# A minibinder against a Meloidogyne carboxylesterase domain

The target was a carboxylesterase type B domain-containing protein from Meloidogyne, possibly just one domain of it.

Target sequence: MLLGFNSEEYGSSPTKKVSLLNFKQDAVSQYGSLANDYLQLYPAYDDSSATSQANNAPREYFMISQNMWGQLWIKGCSKRLYQYLYDHAPPGTEKTTGCDHGSELPYFLNTISKNASPSERALADKMSNYIVNFIRKYDPNGDNLEKWSSQSVGSKTVMGLGNKFGDKSIASGQTDKKIEFVKRFMSSRGVL

Starting minibinder: MLSEKQKKEIEETERIYEIIKDLLMLQLGKENFEEAMEIMKNKEKVKKLFPKYVKNAKKLLKR

Backbone model:
Amino acid sequence: MLLGFNSEEYGSSPTKKVSLLNFKQDAVSQYGSLANDYLQLYPAYDDSSATSQANNAPREYFMISQNMWGQLWIKGCSKRLYQYLYDHAPPGTEKTTGCDHGSELPYFLNTISKNASPSERALADKMSNYIVNFIRKYDPNGDNLEKWSSQSVGSKTVMGLGNKFGDKSIASGQTDKKIEFVKRFMSSRGVL
Amino acid sequence: MLSEKQKKEIEETERIYEIIKDLLMLQLGKENFEEAMEIMKNKEKVKKLFPKYVKNAKKLLKR
């Protein structure tokens, strides 16, 4: 099975700007009694760092959530799971839509513009080769491709695809504490 | 009676359908969020796009 997320999908975007004050107010509104724990995991001290964390936090929340579901999947199923984080914004979208939902599909299916640059063509060729391999042999790996390992029990990395290929951590530090925070928040909402 | 080539083509078509479904419909963690309702609202949009993406995936195998 393939399972992935785009870096600027569902709560993160190139146009998202947040003041330090609003970042802290939003933490209290969203997390209630967990707000202080959240702010320790996503520290901000000015508007710039607040904007960065306001974009990092939702991406990491979804990556952690997907990783948790992936762990249940591999325990309950003998089929392999291949997870990814896709991070390439199509040219001209870097300050608008960015790497949003569906932006990966023209690269995976090799349907980008014929006028695409050599670097864009190379990306689409590599992305689509992973898909061809998966269709033919249920394994994305092949010659001249960075290794994409299937998920194992306890995995906290996924395949980075797009601007840089290779293993990517589901969070940019304090991963175990962030996983525990997500579990506590999901439990407090009756989701777990 | 199906040939080995026909059996392979059926298997690859089934995998294409699974992969396109994975890319469009399955997002881990959405079942745990209020956003599950947004995914359900978008099902009709995905049904319209699914045949196009399956065709594009089949075209990859002909290169």

All structures and binding outcomes here were computed, and none was measured in an experiment.

## Helices 1 and 2 and the target's N-terminal strand

The first mutant changed binder Asp22 to Gly, Met25 to Phe and Met37 to Phe, and its predicted hold on the target tightened. Asp22 had hydrogen-bonded to the backbone of target Leu2, which Gly22 only grazed. Phe37 settled against target Trp69, where methionine had found no lasting partner, while position 25 still had none. Binder Glu18 and Leu26 also gained packing on target Met1 and Phe5, respectively. Aromatic packing and extra room beside the strand may both have helped. This became the running best.

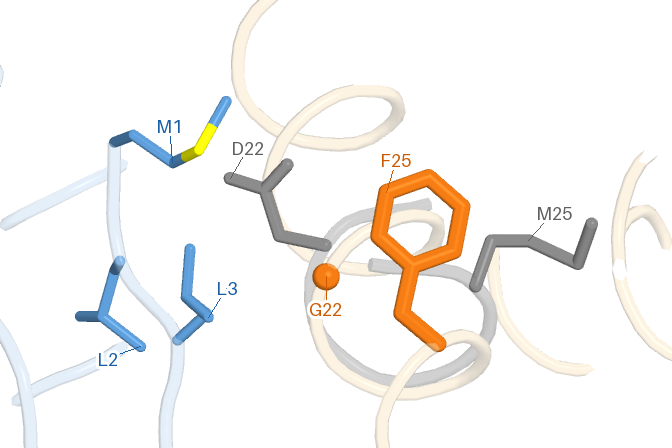
Asp22 to Gly and Met25 to Phe, with old side chains gray, new ones orange and target Met1, Leu2 and Leu3 blue. Dashes in these pictures mark polar contacts in a single prediction; the text counts only contacts that most of the models share.

For the binder carrying Glu18 to Lys, Glu31 to Asp and Glu34 to Gln, predicted association was strongly disfavored relative to the running best. No reliable pose emerged. Glu18 had formed a salt bridge with target Lys79 and hydrogen bonds with target Tyr138 and the Met1 backbone, whereas the other two glutamates hardly engaged. Placing a positive charge near Lys79 was a plausible cause.

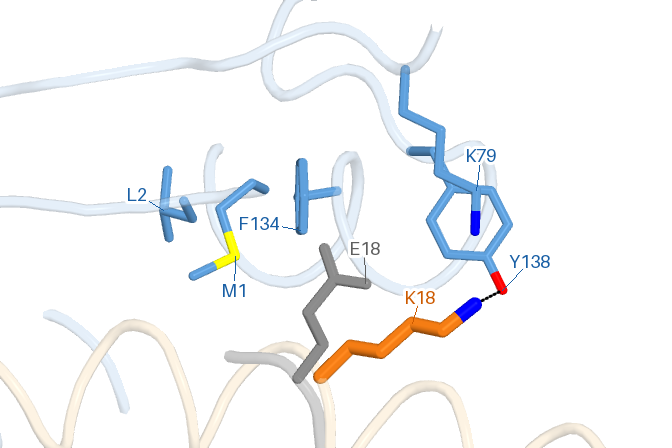
Glu18 to Lys, with target Met1, Lys79 and Tyr138.

## Helix 1, the adjoining loop and helices 2 and 4

Swapped into the running best, Leu26 to Ala, Leu60 to Phe and Leu61 to Met severely impaired predicted binding, leaving the binder's placement uncertain. Leu26 had rested on target Gly4 and Phe5, Leu60 among target Leu109, Ser128, Ile131 and Val132, and Leu61 on target Val132 and Ile135. All the replacements were nonpolar, which suggested that size and shape mattered at one or more of these sites.

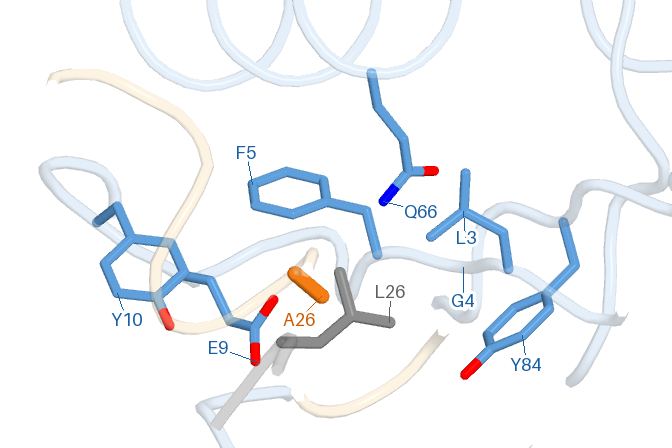
Leu26 to Ala, with target Gly4, Phe5 and Tyr10.

When Ile16 to Trp, Glu18 to Asp and Lys30 to His were introduced, the computed verdict was a large impairment, with no dependable model of the complex. Ile16 had lain against target Ile135, where tryptophan may have fitted poorly. Aspartate kept the charge of Glu18 but perhaps lacked the reach for target Lys79 and Tyr138. Lys30 had only brushed the target.

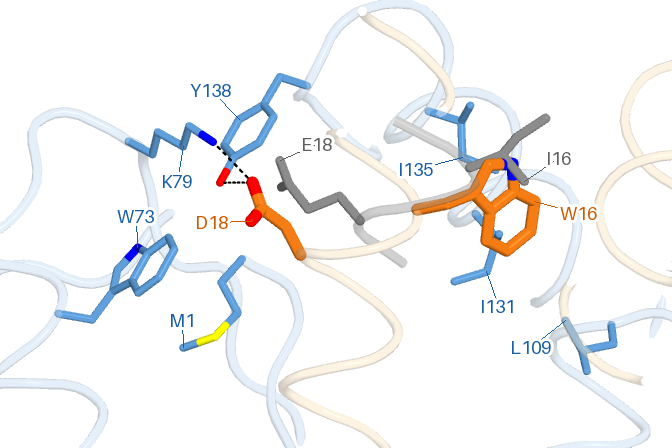
Glu18 to Asp and Ile16 to Trp, with target Lys79, Ile135 and Tyr138.

With Gly29 to Trp, Phe33 to Ser and Leu60 to Trp, the binder's predicted hold loosened greatly, and no trustworthy pose remained. Serine removed a ring that had leaned on target Gln66 and Trp69, while tryptophan may have overfilled the site around target Leu109 and Ile131. Replacing the loop glycine could also have strained the binder's turn.

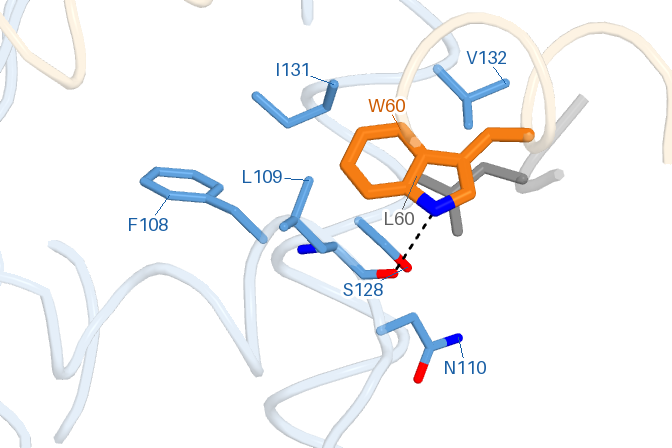
Leu60 to Trp, with target Leu109, Ser128, Ile131 and Val132.

For the mutant with Ile16 to Phe, Lys30 to Tyr and Phe33 to Val, modelled association was far less favorable than for the running best. The binder could not be placed with confidence, so only the old contacts offered clues. Valine may have been too small to cover target Gln66 and Trp69, and phenylalanine the wrong shape beside target Ile135.

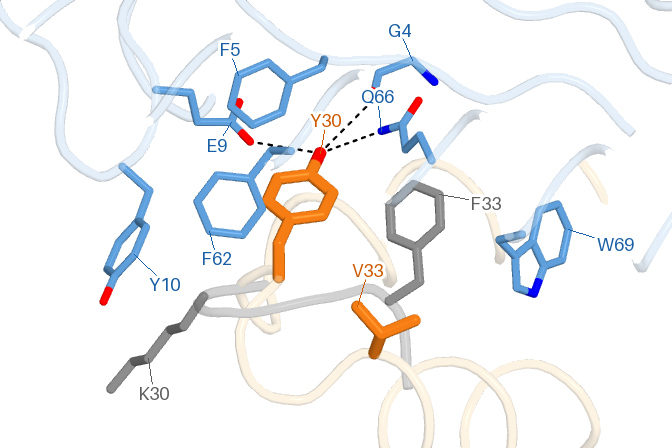
Lys30 to Tyr and Phe33 to Val, with target Tyr10, Phe62, Gln66 and Trp69.

## Helix 1 against target Ile131 and Ile135

Placed in the running best, Ile19 to Leu, Leu23 to Phe and Gly29 to Met impaired predicted binding. Leu19 kept target Ile131 and Ile135 but traded Phe134 for Leu2. Phe23 retained target Leu105 and Phe108 and added Ile131, and Met29 reached target Ser65. Binder Gln27 stopped packing on target His101, but with so much packing gained, the contacts did not clearly explain the decline.

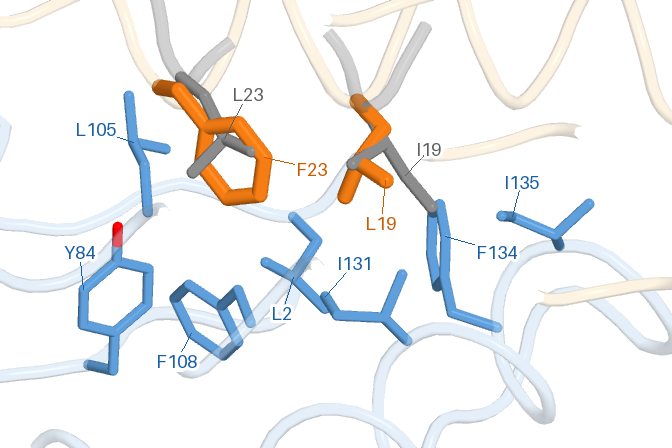
Leu23 to Phe and Ile19 to Leu, with target Leu2, Leu105, Phe108, Ile131 and Ile135.

When Arg15 to His, Ile19 to Leu and Lys30 to Phe were introduced, the computed verdict was a large improvement. His15 kept the hydrogen bond to the backbone of target Ile135 and the packing on Ile135 and Tyr138, while releasing Arg136 and Lys137. Leu19 now added target Leu2 without giving up Phe134, spanning a nonpolar patch between strand and helix. Phe30 had no stable partner, but binder Phe25 gained target Trp69, and binder Phe33 gained target Met68 and Met186. Better seating overall was a reasonable inference, though no single edit could be credited. All three were carried forward.

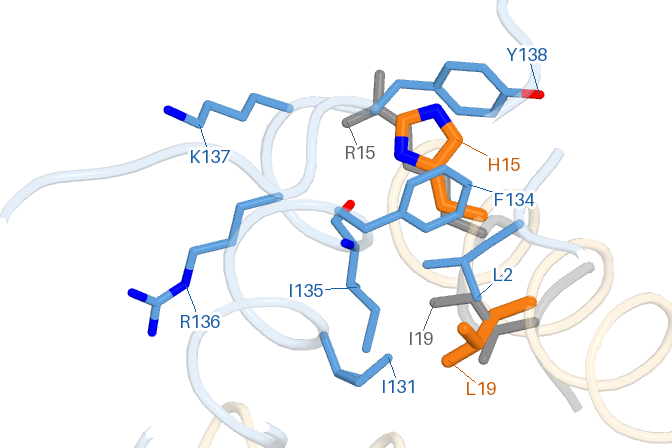
Arg15 to His and Ile19 to Leu, with target Leu2, Phe134, Ile135 and Tyr138.

## Around target His101, Trp69 and Leu105

With Gln27 to Glu, Gly29 to Met and Phe33 to Met, the predicted hold loosened. Glu27 preserved the hydrogen bond to target His101, and position 29 stayed unengaged. Phe33 had nestled among target Met68, Trp69, Leu72, Met186, Val191 and Leu192, but Met33 held none of them, and binder Ala36 and Phe37 also lost Trp69. A flexible chain seemed to anchor helix 2 less well than a rigid ring.

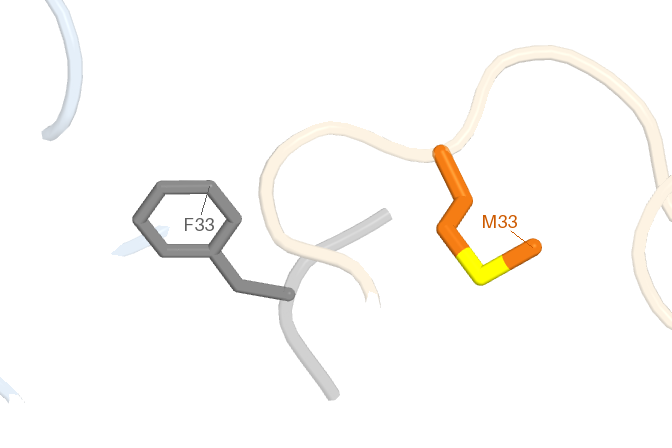
Phe33 to Met, with the old binder laid onto the new pose and no target residue near enough to draw.

For the binder carrying Ile16 to Leu, Leu24 to Lys and Leu61 to Glu, predicted association was heavily disfavored, and its pose was unresolved. Ile16 and Leu61 had both touched target Ile135, and Leu24 had skimmed target Leu105. Although Leu61 had also lain against target Arg136, a possible partner for glutamate, new charges beside nonpolar surface may have been costly.

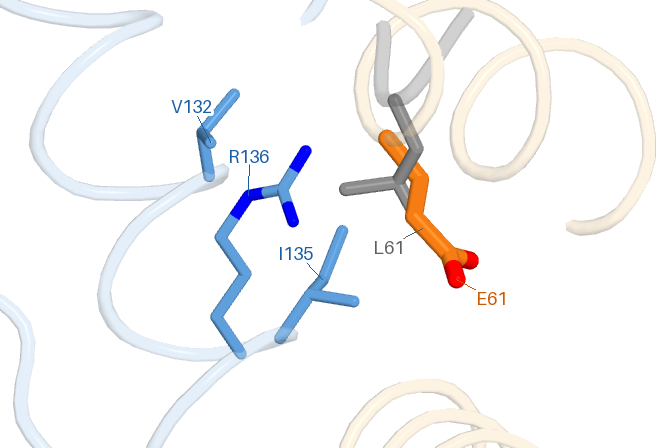
Leu61 to Glu, with target Val132, Ile135 and Arg136.

Swapped into the running best, Leu24 to Met, Leu26 to Asn and Gln27 to Glu boosted predicted binding. Met24 still only skimmed target Leu105. Asn26 exchanged packing on target Phe5 and Tyr10 for glancing contact with Phe5, Glu9 and Gln66, a partly polar setting that might suit an amide. Glu27 kept the hydrogen bond to target His101, perhaps as a stronger acceptor. No new firm contact accounted for the gain. This mutant became the running best.

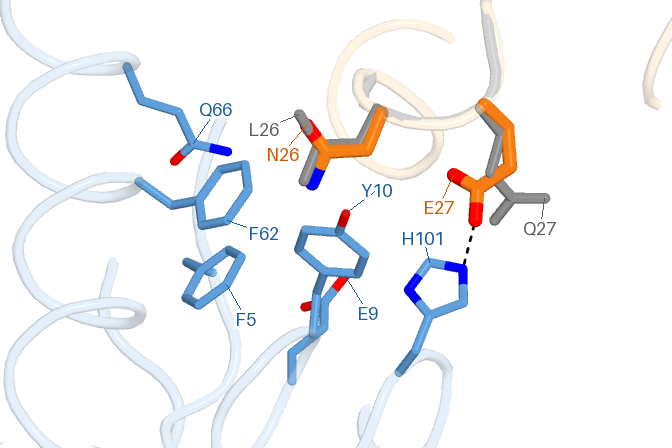
Leu26 to Asn and Gln27 to Glu, with target Phe5, Glu9, Gln66 and His101.

## The edges near target Lys79 and Thr111

When Glu18 to Gly, Leu19 to Ile and Glu31 to Ile were introduced, the computed verdict was a severe impairment. Gly18 made a backbone hydrogen bond with target Leu2 but lost the links to target Lys79 and Tyr138, and glycine also tends to destabilize helices. Ile19 kept leucine's partners and position 31 remained peripheral, making position 18 the likeliest source of the loss.

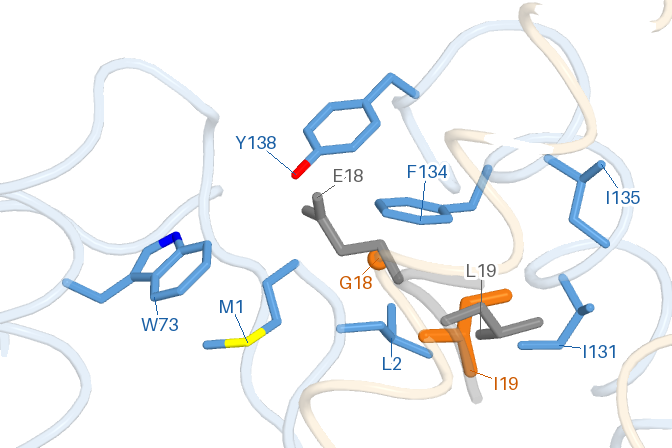
Leu19 to Ile and Glu18 to Gly, with target Leu2, Phe134, Ile135 and Tyr138.

With Lys21 to Ala, Lys43 to Pro and Asn56 to Gln, the predicted hold was essentially unchanged. Positions 21 and 43 had no persistent target contact before or after, and Gln56 kept target Leu109 while adding Thr111. Gains by binder Asn26 and Phe30 may have offset losses by Asn32 and Phe33. The edits were not kept.

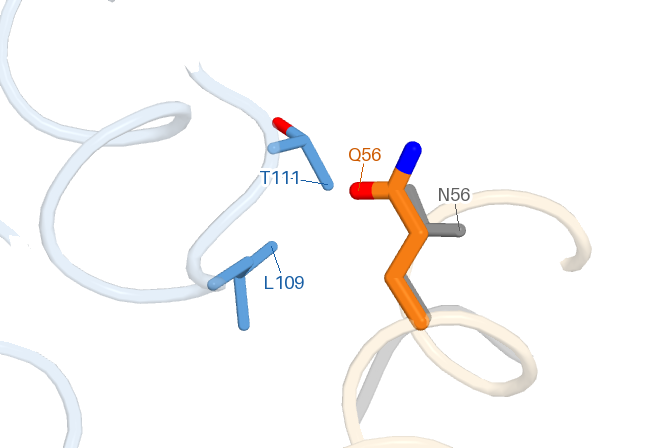
Asn56 to Gln, with target Leu109 and Thr111.

## Helices 1 and 2 around target Trp69 and Trp73

For the mutant with Glu18 to Phe, Phe37 to Glu and Asn56 to His, modelled association was less favorable than for the running best. Phe18 spread over target Met1, Trp73, Lys79, Phe134 and Tyr138, at the cost of the salt bridge and hydrogen bond. Phe37 had covered target Trp69, Leu72, Trp73, Gly76 and Cys77, whereas Glu37 only hydrogen-bonded to Trp69. A carboxylate probably suited that nonpolar patch poorly. His56 stayed on target Leu109.

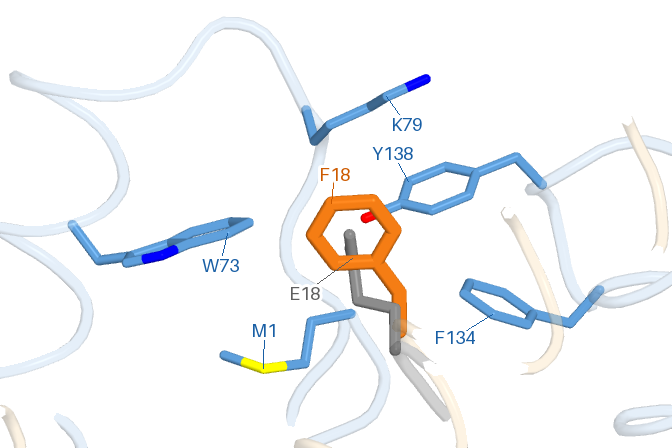
Glu18 to Phe, with target Met1, Trp73, Lys79, Phe134 and Tyr138.

Placed in the running best, Ile16 to Leu, Phe37 to Thr and Met40 to Tyr sharply impaired predicted binding. Leu16 still touched target Ile135, but Thr37 replaced the ring's broad packing with a hydrogen bond to target Trp69. Tyr40 kept target Met1 and Trp69 and lost Trp73. Again, a polar bond appeared a poor substitute for covering the tryptophan patch.

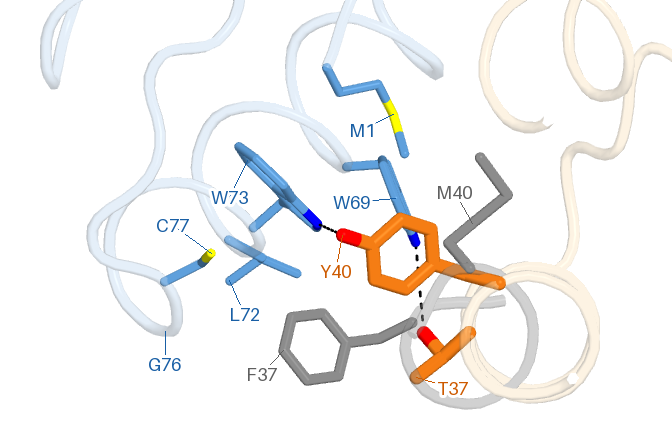
Phe37 to Thr and Met40 to Tyr, with target Met1, Trp69, Leu72 and Trp73.

When Ile16 to Thr, Phe25 to Leu and Asn56 to Leu were introduced, the computed verdict was impairment. The smaller, more polar Thr16 scarcely reached target Ile135. Leu25 retained target Leu3 and Trp69, and Leu56 added target Thr111 to Leu109. Elsewhere, binder Phe33 lost its backbone hydrogen bonds to target Trp69 and Val191, so weaker seating of either helix could have contributed.

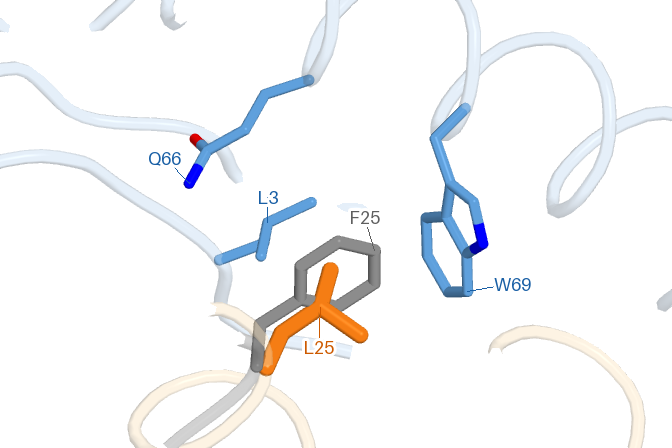
Phe25 to Leu, with target Leu3, Gln66 and Trp69.

With Glu18 to Leu, Met24 to Ile and Glu27 to Thr, the predicted hold loosened greatly. Leu18 rested on target Tyr138 but could neither hydrogen-bond to it nor pair with Lys79. Thr27 still touched target His101 but lost that hydrogen bond, gaining a backbone one with target Tyr10. Ile24 made no lasting contact. The loss of both glutamates' polar links was a likely explanation.

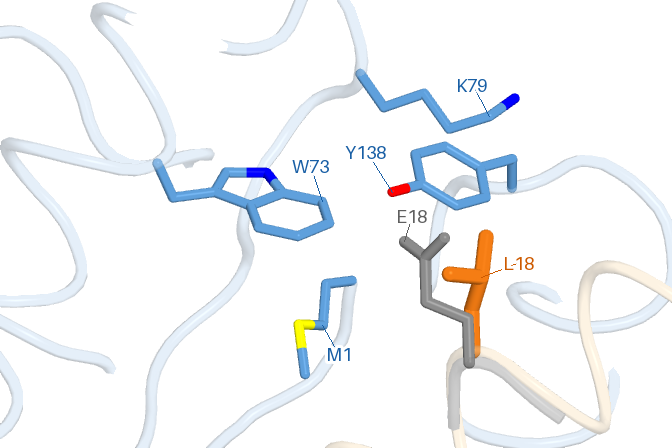
Glu18 to Leu, with target Met1, Trp73, Lys79 and Tyr138.

For the binder carrying Phe25 to Met, Phe33 to Met and Ala57 to Ile, predicted association was disfavored relative to the running best. Met25 kept target Leu3 but lost Trp69, while Met33 retained only target Trp69 from the ring's wide set of partners. Position 57 remained marginal. Binder Glu18 also lost its polar links, suggesting that the pose had shifted beyond the edited sites, and new hydrogen bonds from binder Asn26 apparently did not compensate.

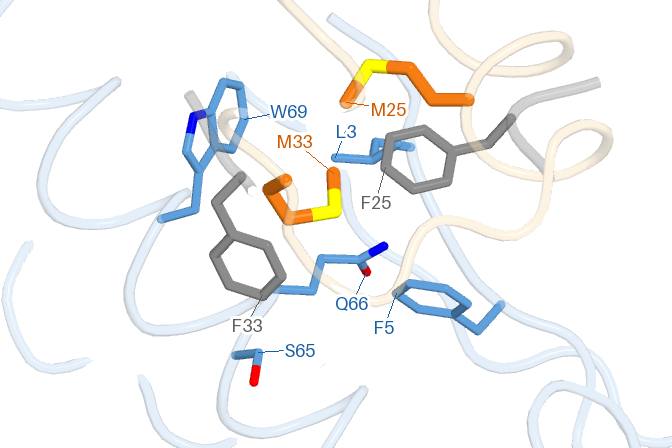
Phe33 to Met and Phe25 to Met, with the old binder laid onto the new pose beside target Leu3, Gln66 and Trp69.

## The whole interface

The overall best design was predicted to bind far better than the start. It combined three sets of edits: Asp22 to Gly, Met25 to Phe and Met37 to Phe; Arg15 to His, Ile19 to Leu and Lys30 to Phe; and Leu24 to Met, Leu26 to Asn and Gln27 to Glu.

Final sequence: MLSEKQKKEIEETEHIYELIKGLMFNELGFENFEEAFEIMKNKEKVKKLFPKYVKNAKKLLKR

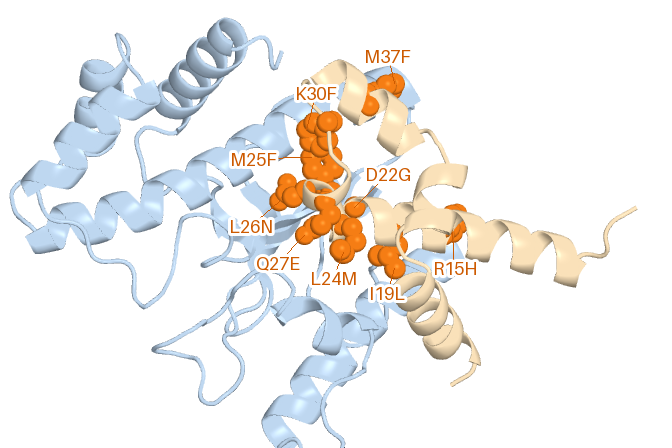
The final complex, with the target pale blue, the binder pale orange and side chains that differ from the start as orange spheres.

Because edits always came in groups, preferences at single positions remained inferences. The predictions favored phenylalanine at binder positions 25, 33 and 37 around target Trp69, with binder Met40 helping to cover target Trp73. They also favored medium-sized aliphatic residues, binder Ile16, Leu19, Leu23, Leu60 and Leu61, over the nonpolar surface formed by target Leu105, Phe108, Leu109, Ile131 and Ile135. The favored polar links ran from binder Glu18 to target Lys79 and Tyr138, from binder Glu27 to target His101, and from binder His15 to the backbone of target Ile135.

The predictions disfavored every mutant that replaced binder Ile16, Glu18 or Phe33, even conservatively. They also argued against polar side chains at binder position 37, aromatic bulk at 23 or 60, and charges at 24 or 61.